Nanobody design against a Bradyrhizobium DUF1059 protein

A tryptophan in a short helical turn marks this site on the DUF1059 domain-containing protein from Bradyrhizobium, with a longer helix and a β-strand nearby. The binder is a 116-residue nanobody. Every structure and outcome here is computed, and none is measured.

Target sequence: MPSFDVRFIKTVCDDTGHEHRACQAAFKVDAVSLSSAAQLAEADFCRQKGVRDWTIFADSMELRTPPALPSAWGG

Starting nanobody: QVQLQESGGGLVQPGGSLRLSCAASGDIAGLSKVGWYRQSPGKQRELVATISRGGGIIHVYSVKGRFTISRENAKNAWYLQMNSLKPEDTGVYYCHALWDDDSDSWGQGTQVTVSS

Predicted structure:
């Protein structure tokens, strides 16, 4: 089953007034698809934060597929 | 029954931009999230980006910084602005809507081709 890296991100202002993106949580999720991984990660984040709506604590969720394995033989 | 209609696809050179639009034929008050999926030749349909009723965005990392999803509730529409297009972005793009009762709706697809 494929593994996905999932990050929940919130844009925040620092002490100098500049915006930057802060990672609120990161998960590795085993799922059959990007869609399924997103659903599982939303549920996990909501459970960890005790909320029903993850957008209370984050602005976006990023999903990354595992990188392709390199060839065992170069050429 | 709500119908979804995509527009804005086409042929573009690498590095170019396209803006996809999806218009719903009826009231979208019952939608929990809306989004875009794509299907490349020989692959399964995959998630590109979604935006929830609350404004939360989900996207795949491969489009980070290049694609922007937006939603215009007053017009029953949502959009995908695609910048810095690459040949691997080639595929049929489908708009998608998820209703509060967990049913979903799909558009018929619009072709996006990125070729030098």
């Amino acid at each position: 089953m494929p593994s996905f890296d999932v990050r929940f991100i919130k844009t925040v202002c620092d002490d100098t007034g500049h915006e930057h993106r802060a990672c609120q949580a990161a998960f590795k999720v085993d799922a059959v698809s990007l869609s399924s991984a997103a659903q599982l990660a939303e549920a996990d984040f909501c459970r960890q934060k005790g909320v029903r709506d993850w957008t209370i604590f984050a602005d976006s969720m990023e999903l990354r597929t595992p990188p392709a394995l390199p060839s065992a033989w170069g050429g | 029954q709500v119908q979804l209609q995509e527009s804005g696809g086409g042929l573009v050179q690498p590095g170019g931009s396209l803006r996809l639009s999806c218009a719903a034929s009826g009231d979208i008050a019952g939608l929990s999230k809306v989004g875009w999926y794509r299907q490349s030749p020989g692959k399964q349909r995959e998630l590109v980006a979604t935006i929830s009723r609350g404004g939360g965005i989900i996207h795949v990392y491969s489009v980070k910084g290049r694609f922007t999803i937006s939603r215009e509730n007053a017009k029953n529409a949502w959009y995908l602005q695609m910048n810095s297009l690459k040949p691997e972005d080639t595929g049929v793009y489908y708009c998608h809507a998820l209703w509060d009762d967990d049913s979903d709706s799909w558009g018929q697809g619009t072709q996006v081709t990125v070729s030098s």

Numbering runs sequentially along each chain, without an antibody scheme. Edits are always in the binder, and each mutant is made from and compared with the parent sequence, the best design so far.

At the start, binder CDR2 residues I57 and H59 and framework Y61 pair through backbone hydrogen bonds with the target strand at D59, M61 and L63. Binder I58 rests against target A38, W54 and M61, and CDR1 residue K33 forms a salt bridge with target E42. Framework Y37, L47 and V60 meet the target helix at L34 and S35.

If G55N/G56L/I57L/H59F is made, the binder is predicted to bind worse. The mutant has no reliable placement on the target. It alters two strand-pairing residues and two CDR2 glycines that skim the target around D59. Glycine allows turns that other residues resist, so loop strain is one possible cause.

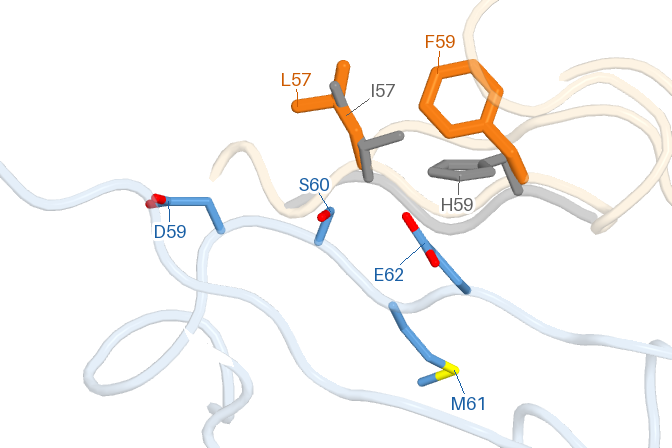
I57L and H59F laid onto the parent's pose by target D59 to E62, with old side chains gray, new ones orange and target residues blue. In every panel, a dashed line is a polar contact in that particular model; the text goes by what most predictions agree on, which may be fewer bonds.

Predicted target engagement is reduced with A29S/G54K/G56A/D100E, and the docking is uncertain. Binder A29 in CDR1 and D100 in CDR3 have no steady contacts to lose. Suspicion therefore falls on the glycines, which graze the target around T55.

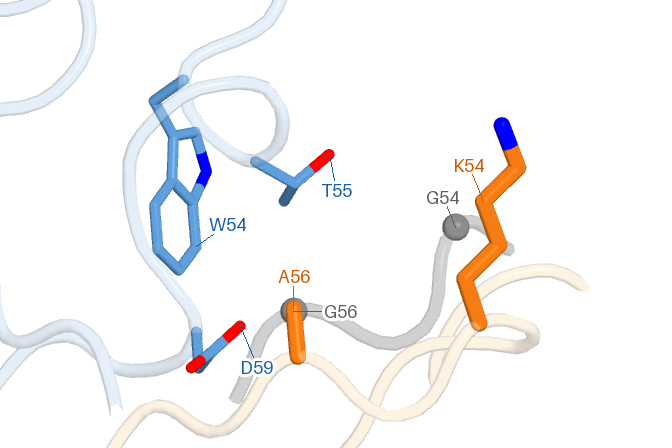
G54K and G56A near target W54, T55 and D59.

The predicted effect of K33H/G54Y is much stronger binding. Binder H33 replaces the salt bridge with a hydrogen bond and close contact to target E42, while Y54 lies against target D53, which the glycine did not reach. Binder I58 trades target A38 for E42, and Y37 keeps touching target S35 but loses its hydrogen bond. Both rings plausibly add fitted surface, though their shares cannot be separated. This mutant becomes the parent sequence.

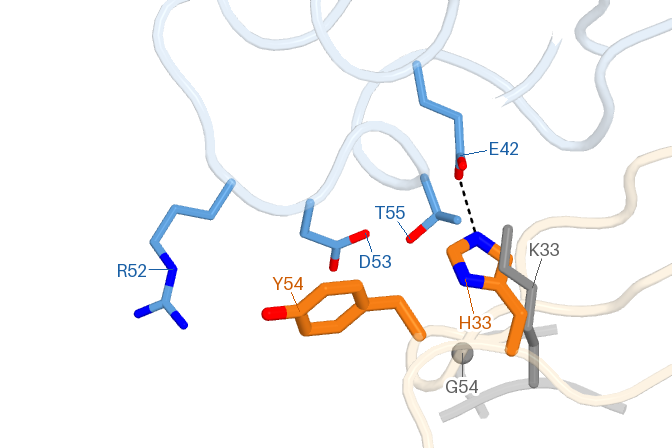
K33H and G54Y with target E42, D53 and T55.

With Y54F/G55K/I57V/I58V, the binder is expected to bind far worse, and no dependable complex emerges. The tyrosine loses its hydroxyl, a glycine gains a long side chain, and both isoleucines shorten. Any of these could loosen CDR2.

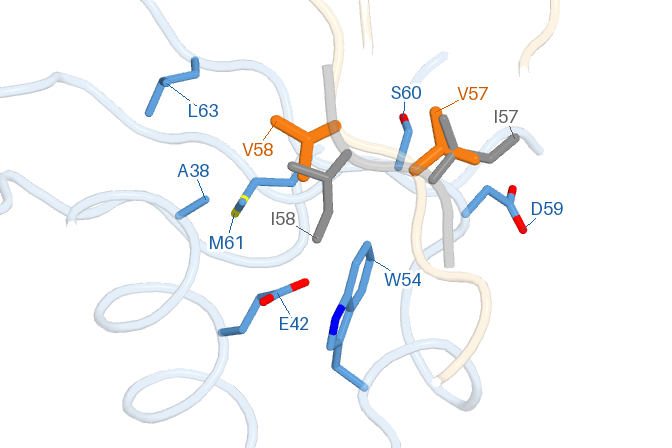
I57V and I58V among target E42, W54, S60 and M61.

G55A alone sharply reduces predicted engagement, leaving the binder without a settled position. Binder G55 only brushes target T55 and D59, so lost contacts explain little. That one methyl group costs so much suggests the loop needs a backbone shape available to glycine.

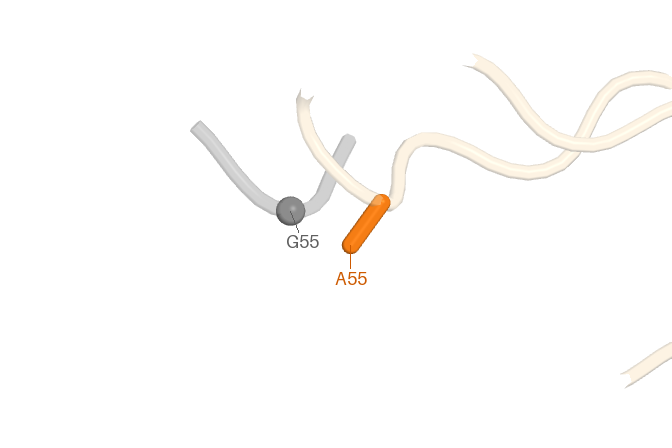
G55A, with no target residue close enough to be drawn.

S52T is expected to strengthen binding. The CDR2 serine has no steady target contact, whereas threonine lightly touches target E42, W54 and T55. Its extra methyl may fill a small gap or steady the loop. T52 joins the parent sequence, in which binder Y54 also contacts target T55.

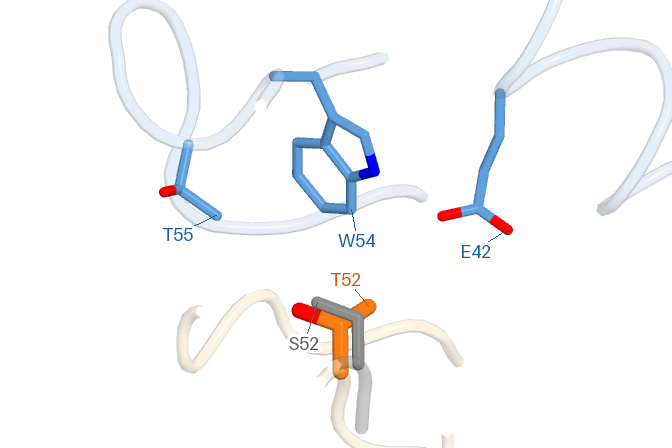
S52T beside target E42, W54 and T55.

If H33R/T52V/Y54A/G55E is made, predicted binding is far worse, with no trustworthy pose. The mutant removes the histidine at target E42, the threonine hydroxyl and the ring at target D53. It also replaces G55, which may be enough by itself.

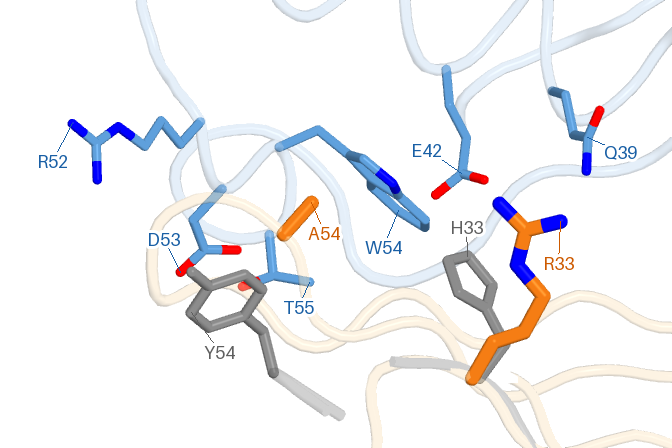
H33R and Y54A laid onto the parent's pose near target E42, D53 and T55.

Modelled engagement drops steeply with H33K/I57Y/H59K/L98Y, although the strand pairing survives. Binder K33 regains its salt bridge to target E42, but I58 loses touch with that glutamate and L47 with target S35. K59 lacks the histidine's contacts with target E62. Binder T52 settles against target W54, and CDR3 position 98 still only grazes target Q39. Added positive charge near these glutamates does not appear to make up for the losses.

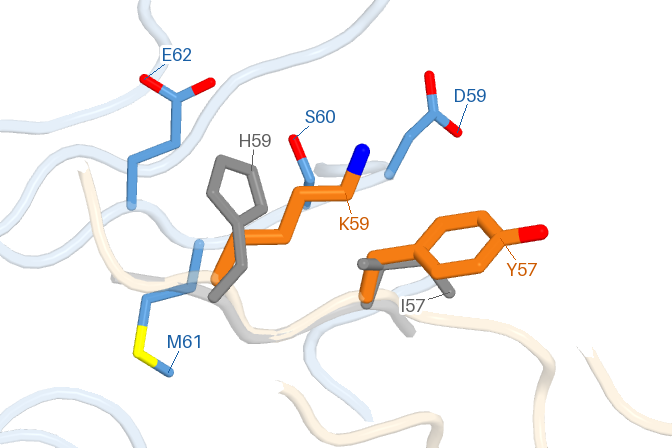
I57Y and H59K along target D59 to E62.

The computed effect of Y54Q/I58S is much weaker binding, and the binder's placement becomes unclear. Serine is small and polar, a poor substitute for an isoleucine nestled among target E42, W54 and M61. Glutamine also lacks the flat ring that covers target D53.

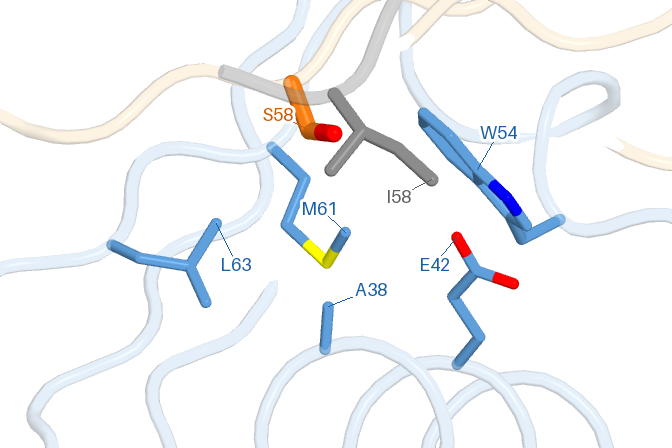
I58S facing target E42, W54 and M61.

Given Y54F/G56S/H59Y/L98Y, the binder should bind far worse, according to a prediction that finds no firm pose. The edits remove the Y54 hydroxyl, another loop glycine and the histidine that hydrogen-bonds to target E62. Their effects cannot be told apart.

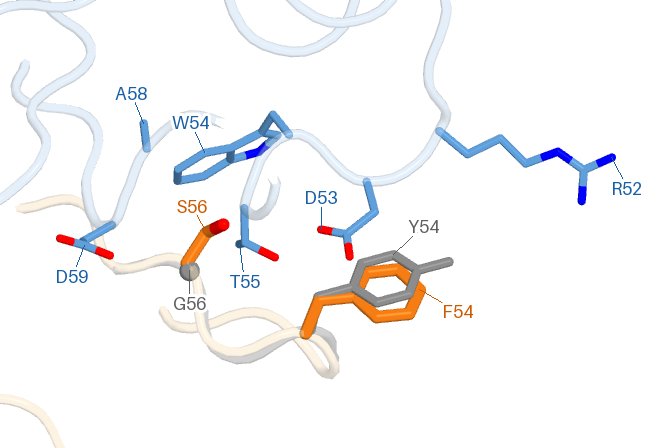
Y54F and G56S laid onto the parent's pose by target D53, W54, T55 and D59.

Y54A/I58V greatly lowers computed engagement. Binder A54 keeps target T55 but no longer reaches D53, and V58 keeps target M61 but loses E42 and W54. Both shorter side chains give up contact, which suggests that even the single carbon separating isoleucine from valine may matter.

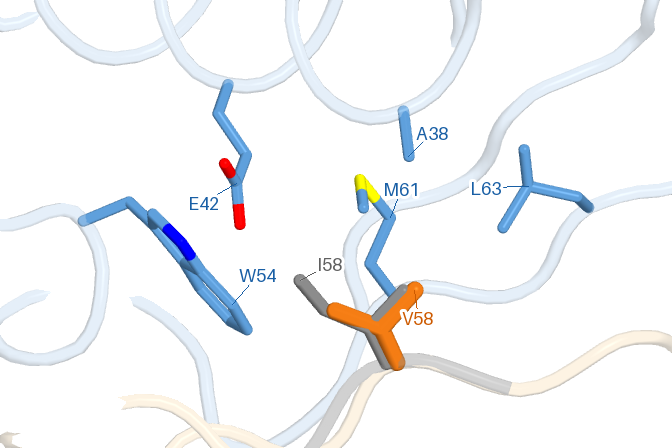
I58V with target E42, W54 and M61.

H33K/Y54G, which restores two starting residues, is predicted to weaken binding greatly. The salt bridge to target E42 returns, G54 hardly reaches target D53 and T55, and binder I58 again loses E42. In the modelled complexes I58 makes that contact only alongside H33, hinting that histidine helps seat the isoleucine.

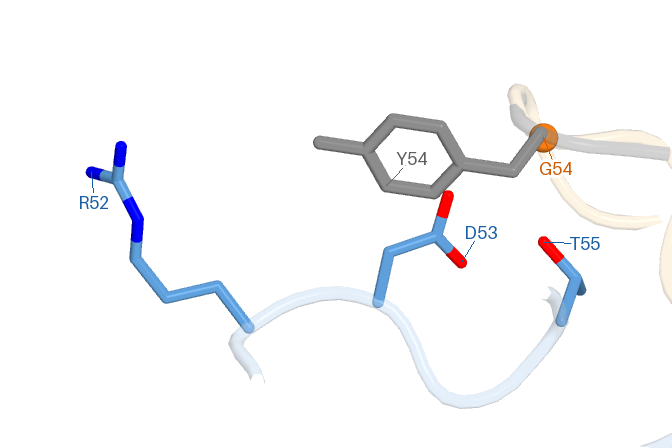
Y54G beside target R52, D53 and T55.

If T52I/I57V is made, the binder is modelled to bind far worse and cannot be placed with confidence. Isoleucine may be too bulky for the space threonine occupies by target W54, and it has no hydroxyl. Valine also offers less surface to target S60.

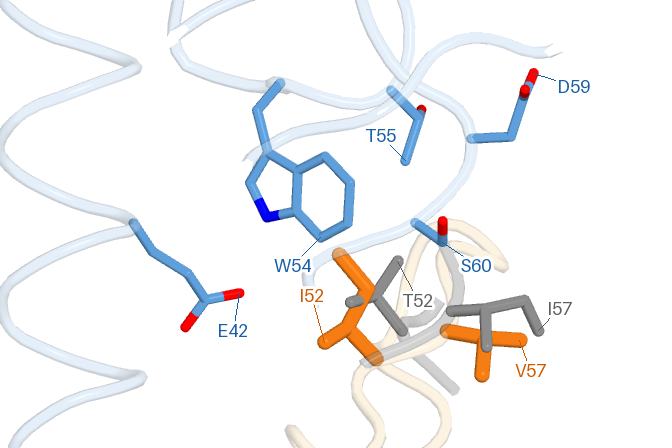
T52I and I57V near target E42, W54 and S60.

For H33L/Y54R, predicted engagement is greatly reduced and the pose is unresolved. Leucine's side chain cannot hydrogen-bond to target E42. Arginine might seem a match for target D53, but target R52 is adjacent and could repel it.

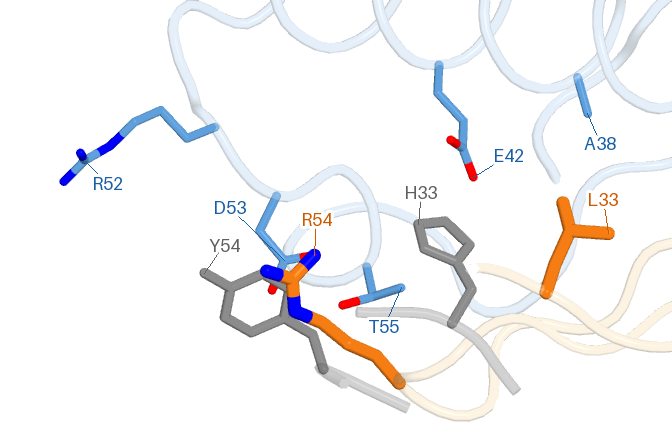
H33L and Y54R with target E42, R52 and D53.

H59I is expected to leave binding neither stronger nor weaker. Isoleucine gives up the side-chain contacts with target E62 but keeps the backbone hydrogen bonds to target M61 and L63. The backbone seems to do the main work here, and isoleucine suits a β-strand. The parent sequence stays as it is.

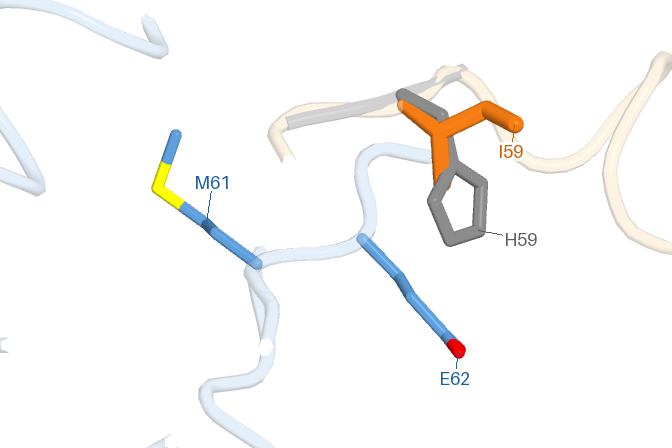
H59I next to target M61 and E62.

With T52S/Y54H/G56R/I57Y, the binder is predicted to bind far worse, with no convincing placement. The mutant undoes the favorable threonine, shrinks the ring at target D53 and puts larger side chains at binder positions 56 and 57. Crowding near target D59 is one possibility.

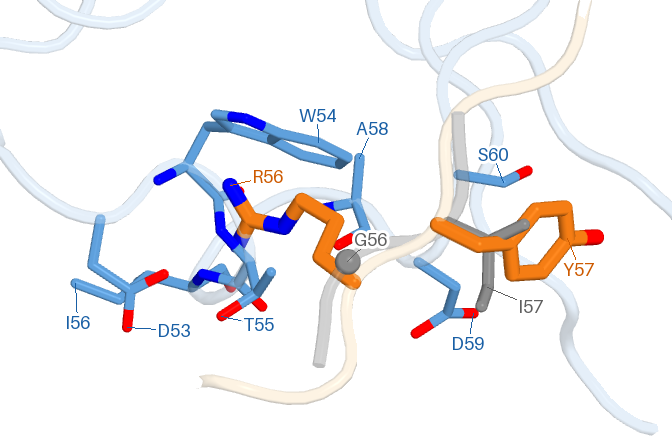
G56R and I57Y laid onto the parent's pose by target W54, T55, D59 and S60.

Predicted engagement improves with A29S/I57L/H59I/D100E. Binder L57 keeps the strand pairing and the contact with target S60, I59 behaves as it does alone, and S29 and E100 make no steady target contact. The contacts do not explain the gain. All four edits enter the parent sequence. Three of them also appear in earlier, poorer mutants that replace G56, so those setbacks may owe more to the accompanying edits.

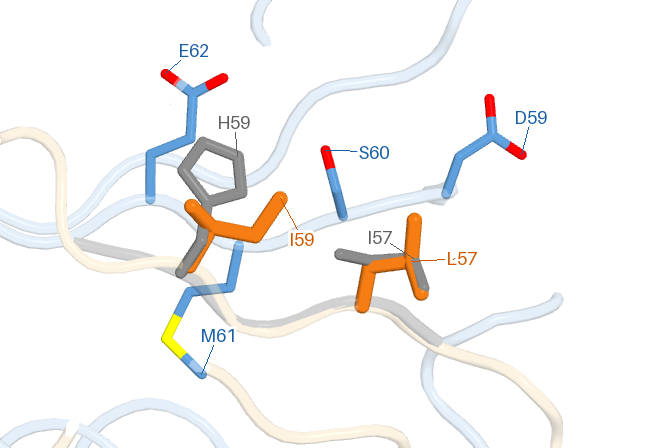
I57L and H59I along target D59 to E62.

The predicted effect of H33F/Y54R/G56E/I58V is far weaker binding, and the docking is again unreliable. Phenylalanine cannot make the histidine's hydrogen bond to target E42, and E56 brings negative charge near target D59. The Y54 ring and part of I58 are lost as well.

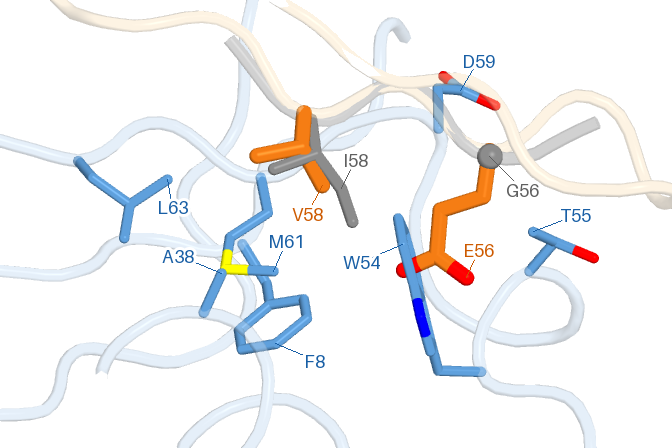
G56E and I58V laid onto the parent's pose near target W54, D59 and M61.

If I58F is made, the binder is expected to bind far worse, and no clear pose remains. Phenylalanine is hydrophobic too, but its broad, rigid ring probably does not fit between target E42, W54 and M61. Together with the valine and serine mutants, this points to a pocket selective for size and shape.

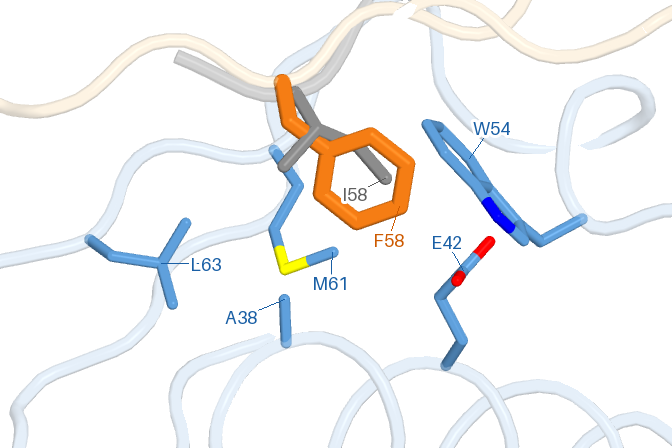
I58F among target A38, E42, W54 and M61.

The best design overall carries A29S/K33H/S52T/G54Y/I57L/H59I/D100E. It is predicted to bind far better than the start, with a confidently modelled interface.

Final nanobody: QVQLQESGGGLVQPGGSLRLSCAASGDISGLSHVGWYRQSPGKQRELVATITRYGGLIIVYSVKGRFTISRENAKNAWYLQMNSLKPEDTGVYYCHALWEDDSDSWGQGTQVTVSS

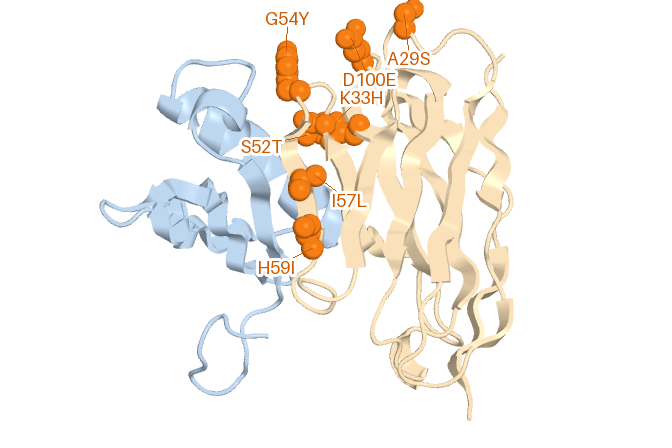
The final complex, with the target pale blue, the binder pale orange and side chains that differ from the start as orange spheres.

The predictions favor a binder that pairs with the target strand at D59, M61 and L63 through the backbone of positions 57, 59 and 61. Leucine or isoleucine serves at 57, and isoleucine or histidine at 59. Beside that strand, they favor isoleucine at binder 58 against target E42, W54 and M61, and a small threonine at 52 against target W54. Histidine at binder 33, hydrogen-bonded to target E42, works together with tyrosine at 54 over target D53. Framework Y37, L47 and V60 cover target L34 and S35, and Y61 reaches target R64, W73 and G74, though none of these binder residues is varied.

The predictions argue against replacing binder G55 and, less directly, G56, which is only ever edited in combination. They also disfavor a bulkier or smaller residue at 58, and trading the rings at 33 and 54 for charged side chains simply because the target nearby is acidic.